Interviewer: A tryptophan stands out on a helix of our target, an Rrf2 family transcriptional regulator from Chloroflexota.

The target reads: MYIPMQVDYGVRALVDLAKNQSMSPIKASEIANRQNIPQPYLSKLLVTLQQKGLTKSETGPNGGHSLVAKPDEINLNMIMNHLGSPLNLLECIKAPDTCKKTSCCEQRPVWQKVEKAVSDVLNSTTISDLIN

The starting minibinder, 76 residues long, reads: DEEEEDEELEAEDQIRFMMEIIRFLQRILIRLRRLMDRNGGGGSKRARREIRKLEKLQERIIRIMIRFMARRRRKN

Modelled complex:
Amino acid sequence: MYIPMQVDYGVRALVDLAKNQSMSPIKASEIANRQNIPQPYLSKLLVTLQQKGLTKSETGPNGGHSLVAKPDEINLNMIMNHLGSPLNLLECIKAPDTCKKTSCCEQRPVWQKVEKAVSDVLNSTTISDLIN
Amino acid sequence: DEEEEDEELEAEDQIRFMMEIIRFLQRILIRLRRLMDRNGGGGSKRARREIRKLEKLQERIIRIMIRFMARRRRKN
């Protein structure tokens, strides 16, 4: 899967935090409800997002989650990398030694161009772009 | 005739290769459009422009595949 579910849920969570920054810190249950994310799944994502420096958490009855990084500095490629699903088109692009066919070598430059085109779009698309 | 059969198998591989790229781009585009549409605005003008670059790439590959298939039929 090229944009997996955890990336989709992570984007939803980050968009929600960005849209509601004035209400920060925001409870995980509120994010889960607004964004239709299963709360156990969201809790794991928020831990990862905090470990990667994108969000922070506060304890206590008035605690919750806040966005740390700026929405216009968080791009889709960063989110894919942080949530463990970097763009991988072909094994022969990443590990040429595993190429088993001559046609794989001929196809490699075309796949590299496609991968770059997709990567460029993911790098240029930020959380700010998704808010509006 | 074996040489002609080998050429047909190579052509089939090229068509399959182009289909794989088209399918990959389609999966990416579906996900990106959903992310853009989820918040009611369809995303920023800039983001829509970026997605359109991938749409144009997919369209180009489709046209290349169609021309390739047309030339193959004329050879036969």

What surrounds that tryptophan?

Designer: The target's Trp111 adjoins a hydrophobic stretch that includes Val114, Val118 and Val121. The binder lies along it with two helices joined by a glycine-rich loop. Every structure and effect here is computed by a prediction model, and none is measured.

Interviewer: Tell me what I21M with L54A does to affinity for the target.

Designer: It lowers predicted affinity sharply. The binder's Ile21 rests on the target's Trp111 and Val114, while its Leu54 covers Ala117, Val118 and Val121. The mutant cannot be placed reliably, so lost hydrophobic packing is only an inference.

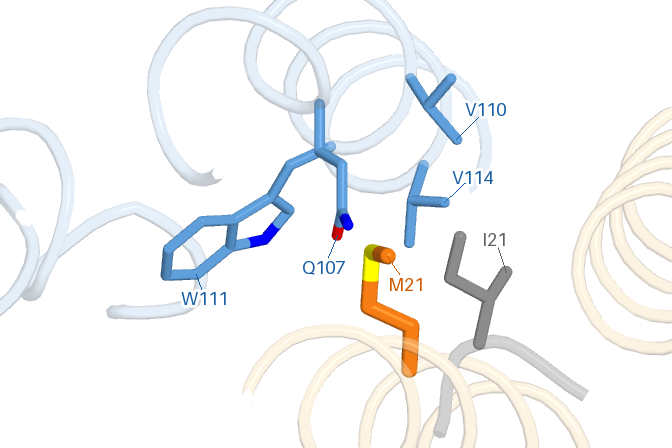
I21M beside the target's Trp111 and Val114, with the old side chain gray, the new one orange and target residues blue. Here and below, any dashes link polar atoms that lie close in one sampled model; the text goes by what most predictions agree on, which may be fewer bonds.

Interviewer: Would you expect R31F with I64L to loosen the binder's hold?

Designer: No, the predicted hold is about the same. On the first helix, Phe31 trades arginine's contact with the target's Met1 for Val7 and Asp8, keeping Ile3. The binder's Arg38 loses a hydrogen bond, and position 64 stays off the interface. The starting design remains the template.

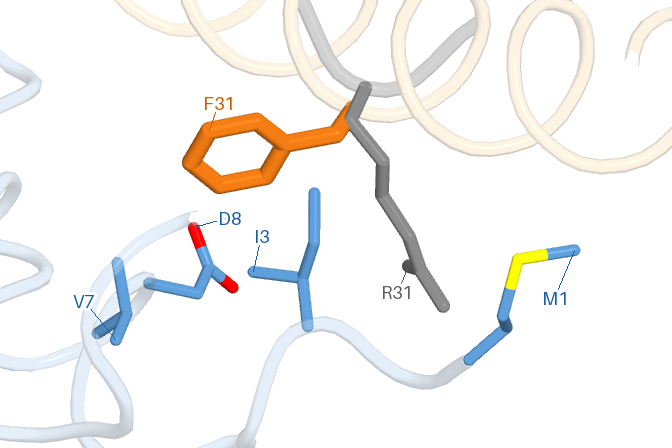
R31F with the target's Met1, Ile3, Val7 and Asp8.

Interviewer: Explain how R31F with I61V changes binding.

Designer: It erodes predicted binding. Phe31 now meets only the target's Ile3 and Val7. Position 61 has no lasting target contact either way, so the contacts hardly explain the drop; valine may support the binder's second helix less well.

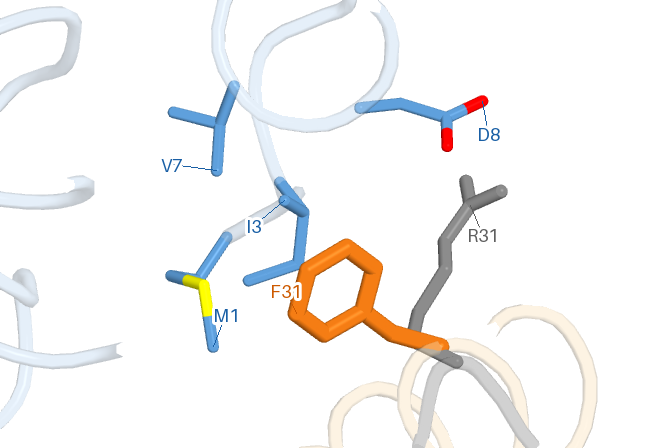
R31F near the target's Ile3 and Val7.

Interviewer: What do F17L and I28W do to affinity?

Designer: They lower it greatly in the prediction. The binder's Phe17 spans the target's Gln107, Val110 and Trp111, whereas leucine reaches just Trp111. Trp28 exchanges the target's Tyr2 for Ile3, Leu76, Met80 and Leu122, so touching more residues is no guarantee of improvement.

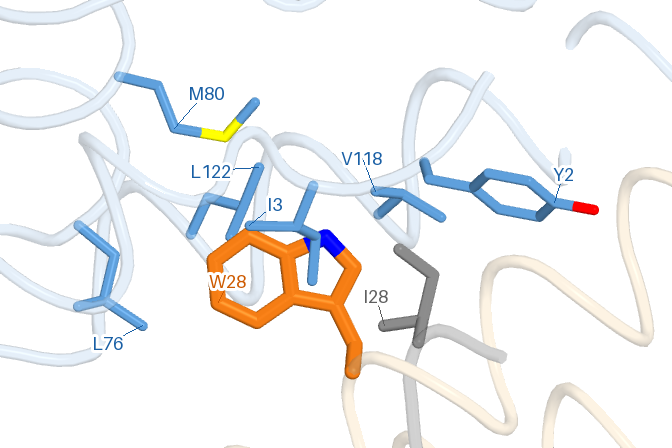
I28W among the target's Tyr2, Ile3, Leu76, Met80 and Leu122.

Interviewer: Should S44T with A47L loosen the hold?

Designer: Yes, the modelled hold is far looser. In the binder's loop, Thr44 keeps one hydrogen bond to the target's Asp129 but loses serine's backbone-to-backbone bond. Leucine at 47 contacts the target's Thr125 instead of Asp129. The extra bulk may push this end away.

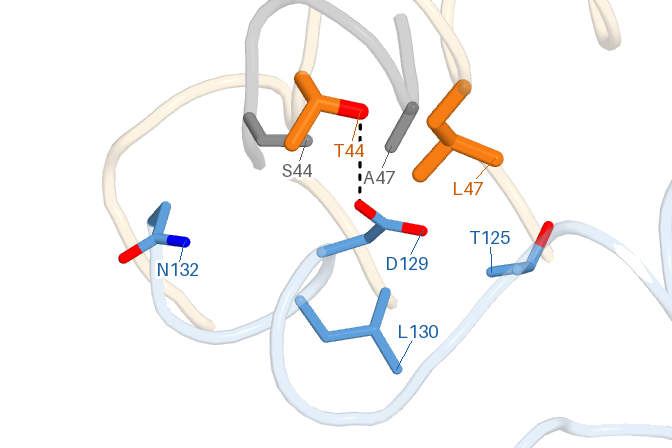
S44T and A47L near the target's Thr125 and Asp129.

Interviewer: How do R38Q and N39V change binding?

Designer: They erode predicted binding badly. Gln38 replaces a like-charge encounter with the target's Arg12 by a hydrogen bond, but gives up arginine's bonds to Gln35. Val39 lies against the target's Val15 and Leu130, losing asparagine's bond to the Leu130 backbone. Those polar links may matter more than the repulsion.

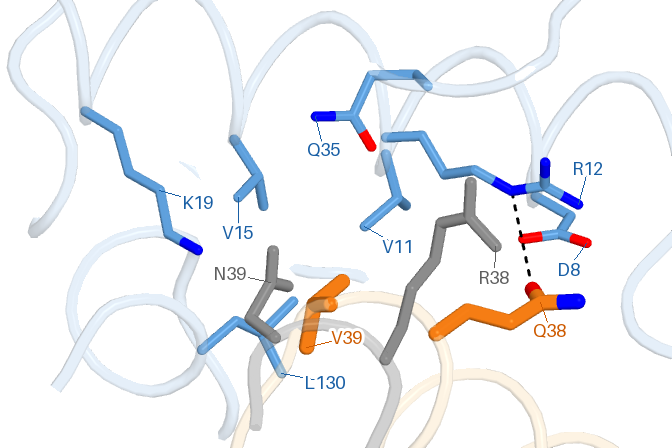
R38Q and N39V with the target's Arg12, Val15, Gln35 and Leu130.

Interviewer: Tell me what E20V with S44N does to affinity.

Designer: Predicted affinity falls steeply. Valine loses the contact that the binder's Glu20 makes with the target's Trp111, and the binder's Phe24 comes off that ring too. Asn44 still bonds to the target's Asp129, though without the backbone pairing. Either site could be responsible.

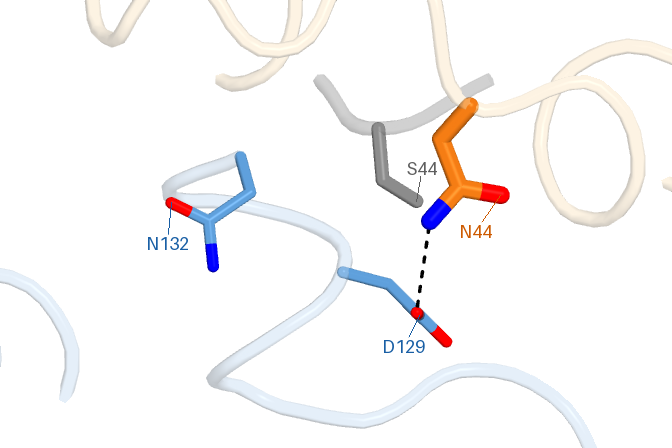
S44N beside the target's Asp129 and Asn132.

Interviewer: Would G41R with L54A loosen the hold?

Designer: Yes, drastically, as modelled, and no dependable pose emerges. The binder's Gly41 only grazes the target's Asn132. Both mutants with Ala54 lack a reliable pose, suggesting that alanine is too short to cover the target's Val118 and Val121, though it never appears alone.

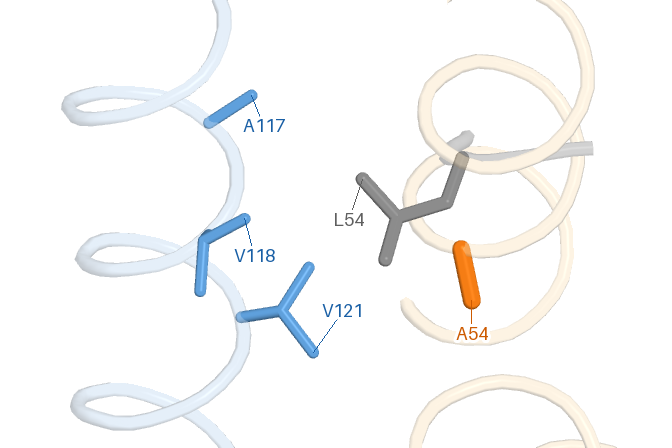
L54A facing the target's Ala117, Val118 and Val121.

Interviewer: Explain how F24L with R38K changes binding.

Designer: It erodes computed binding severely. The binder's Phe24 bridges the target's Tyr2, Leu89, Trp111, Val114 and Val118; the smaller leucine reaches only Met1 and Trp111. Lys38 keeps a positive charge near the target's Arg12 without arginine's hydrogen bonds to Gln35. Both changes plausibly cost something.

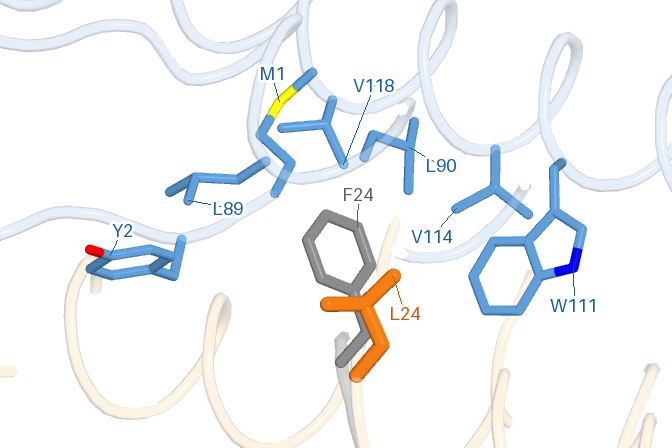
F24L with the target's Met1, Tyr2, Leu89, Trp111, Val114 and Val118.

Interviewer: What does M36F with I64L do to affinity?

Designer: It lowers predicted affinity. Phe36 retains methionine's contact with the target's Leu130 and adds Thr125, while Leu64 stays clear. Since I64L also appears in a neutral mutant, I suspect the rigid ring fits poorly, but the contacts don't show why.

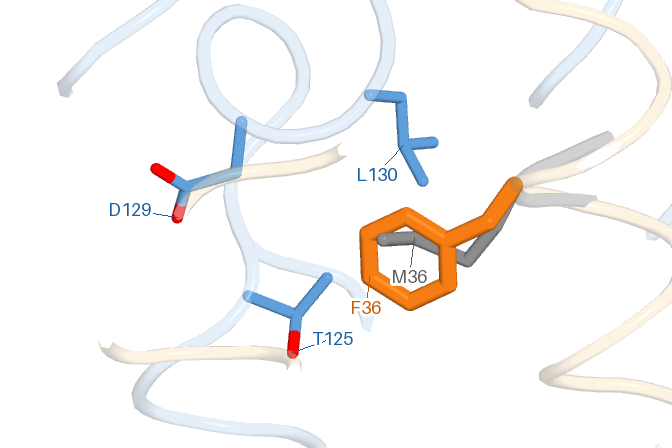
M36F near the target's Thr125 and Leu130.

Interviewer: Would you expect R31W with G43P to loosen the hold?

Designer: No, it tightens the predicted hold, and this mutant becomes the template. Where arginine touches the target's Met1 and Ile3, Trp31 lies against Ile3, Val7, Asp8, Val11 and Leu76 and hydrogen-bonds to Asp8. Indole offers a broad nonpolar face plus a donor that phenylalanine lacks, which probably suits this patch. Pro43 makes no lasting contact, and the binder's Ser44 loses its bonds to the target's Asp129. Proline may still help by stiffening the loop, so the credit can't be divided.

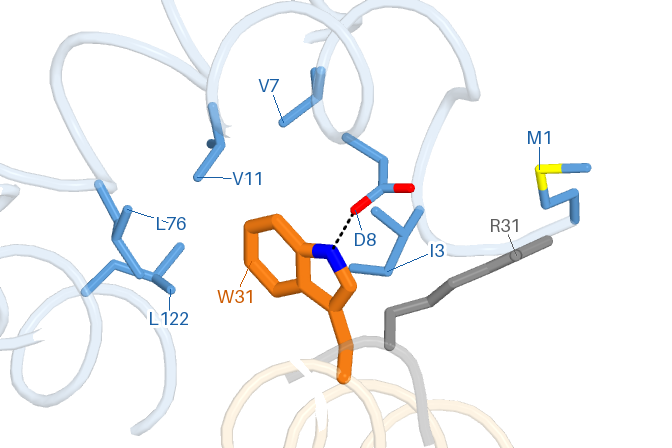
R31W among the target's Ile3, Val7, Asp8, Val11 and Leu76.

Interviewer: How do L25F and E50L change binding from that template?

Designer: Predicted binding is much weaker, and the binder shifts position. At 25, contact moves from the target's Val114 to Val118. Leu50 removes a negative charge near the target's Asp120, but leaves that residue and Val121 for Ser124. The binder's Phe17 and Ile21 lose packing too, perhaps because of the shift.

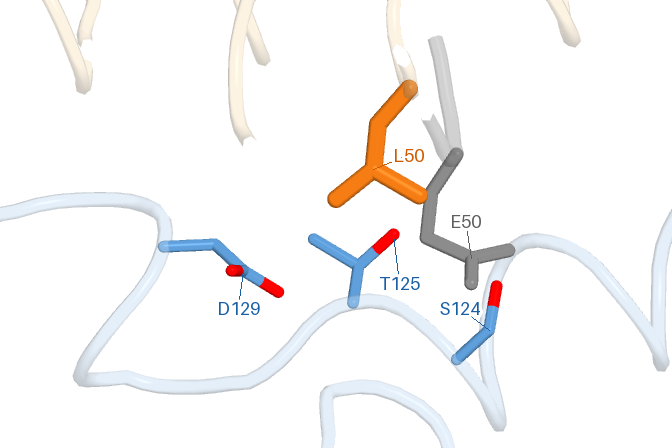
E50L near the target's Ser124, Thr125 and Asp129, with the old binder overlaid on the new pose.

Interviewer: Tell me what F17I with G41L does to affinity.

Designer: It cuts predicted affinity heavily. Ile17 keeps only the target's Trp111, releasing Leu90, Gln107 and Val110, much as leucine does there. Leu41 touches the target's Ile131 and Asn132 but forfeits glycine's backbone bond with Leu130, which may need glycine's flexibility.

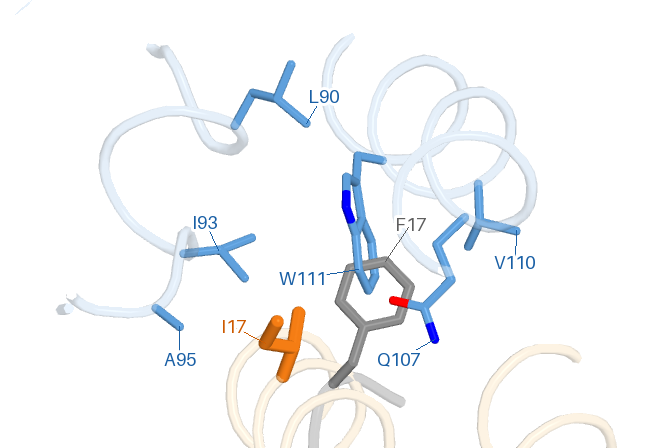
F17I with the target's Leu90, Gln107, Val110 and Trp111.

Interviewer: Would L25K with L32A loosen the hold?

Designer: Yes, the computed hold is far looser. Lys25 abandons the target's Val114, a nonpolar partner ill suited to a charge. Position 32 only brushes the target's Leu76 and nearby residues with either side chain, though leucine might also brace the binder itself.

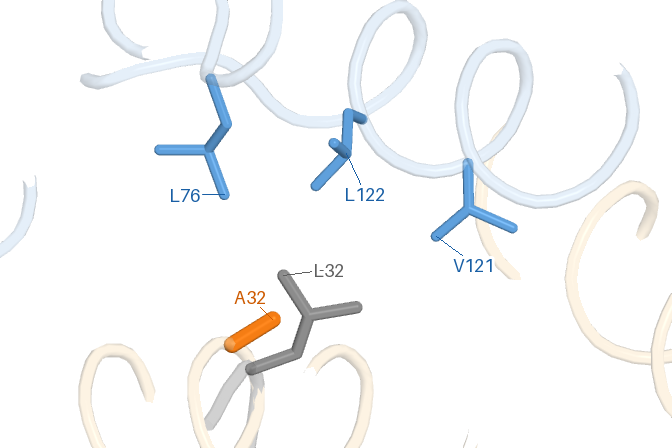
L32A near the target's Leu76, Val121 and Leu122.

Interviewer: Explain how D1S with R27A changes binding.

Designer: It boosts predicted binding, giving a new template. Arg27 only skims the target's Met1 and Tyr2, whereas Ala27 settles against Tyr2. A short side chain may let that ring approach the helix. Position 1 makes no lasting contact, but its contribution can't be excluded.

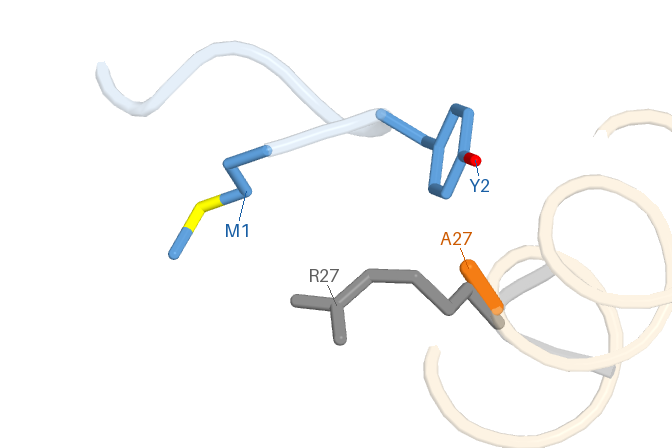
R27A beside the target's Met1 and Tyr2.

Interviewer: What does A47L with R60E do to affinity?

Designer: It lowers it markedly in the model. Glu60 gains a salt bridge to the target's Lys113, but position 47 moves from Ser124 to Thr125, and the binder's Phe17 loses the target's Gln107 and Val110. Both Leu47 mutants fare badly, hinting that space there is limited.

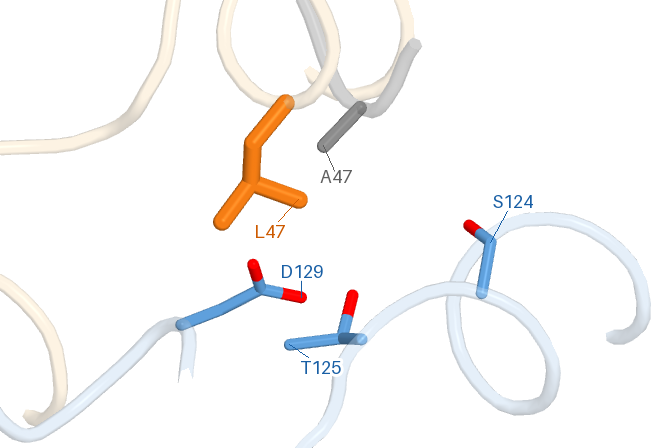
A47L near the target's Ser124, Thr125 and Asp129.

Interviewer: Which design comes out best overall?

Designer: The template carrying D1S, R27A, R31W and G43P. Its predicted binding is far better than the starting design's, and its interface is modelled with confidence.

Its sequence is: SEEEEDEELEAEDQIRFMMEIIRFLQAILIWLRRLMDRNGGGPSKRARREIRKLEKLQERIIRIMIRFMARRRRKN

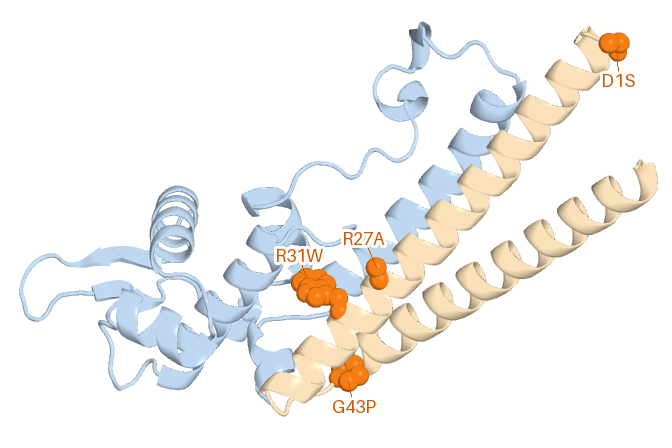
The final complex, with the target pale blue, the binder pale orange and the side chains changed from the start as orange spheres.

Interviewer: So what does this target want from a binder?

Designer: Substitutions come in pairs here, so each preference is an inference. The predictions favor phenylalanines at binder positions 17 and 24 around the target's Trp111, and tryptophan at 31 against its Ile3, Val7, Asp8 and Val11. They favor aliphatic side chains at 21, 25 and 54 along the target's Val114, Val118 and Val121, with alanine at 27 beside Tyr2 and at 47 beside Ser124.

At the edge, they favor Arg38 bonding to the target's Gln35, and a loop with Pro43 whose Gly41 and Gly42 pair with the backbone of the target's Leu130 and Asp129. They disfavor shrinking the hydrophobic anchors, adding charge at 25, enlarging 36, 41 or 47, and relieving like charges at the expense of existing contacts.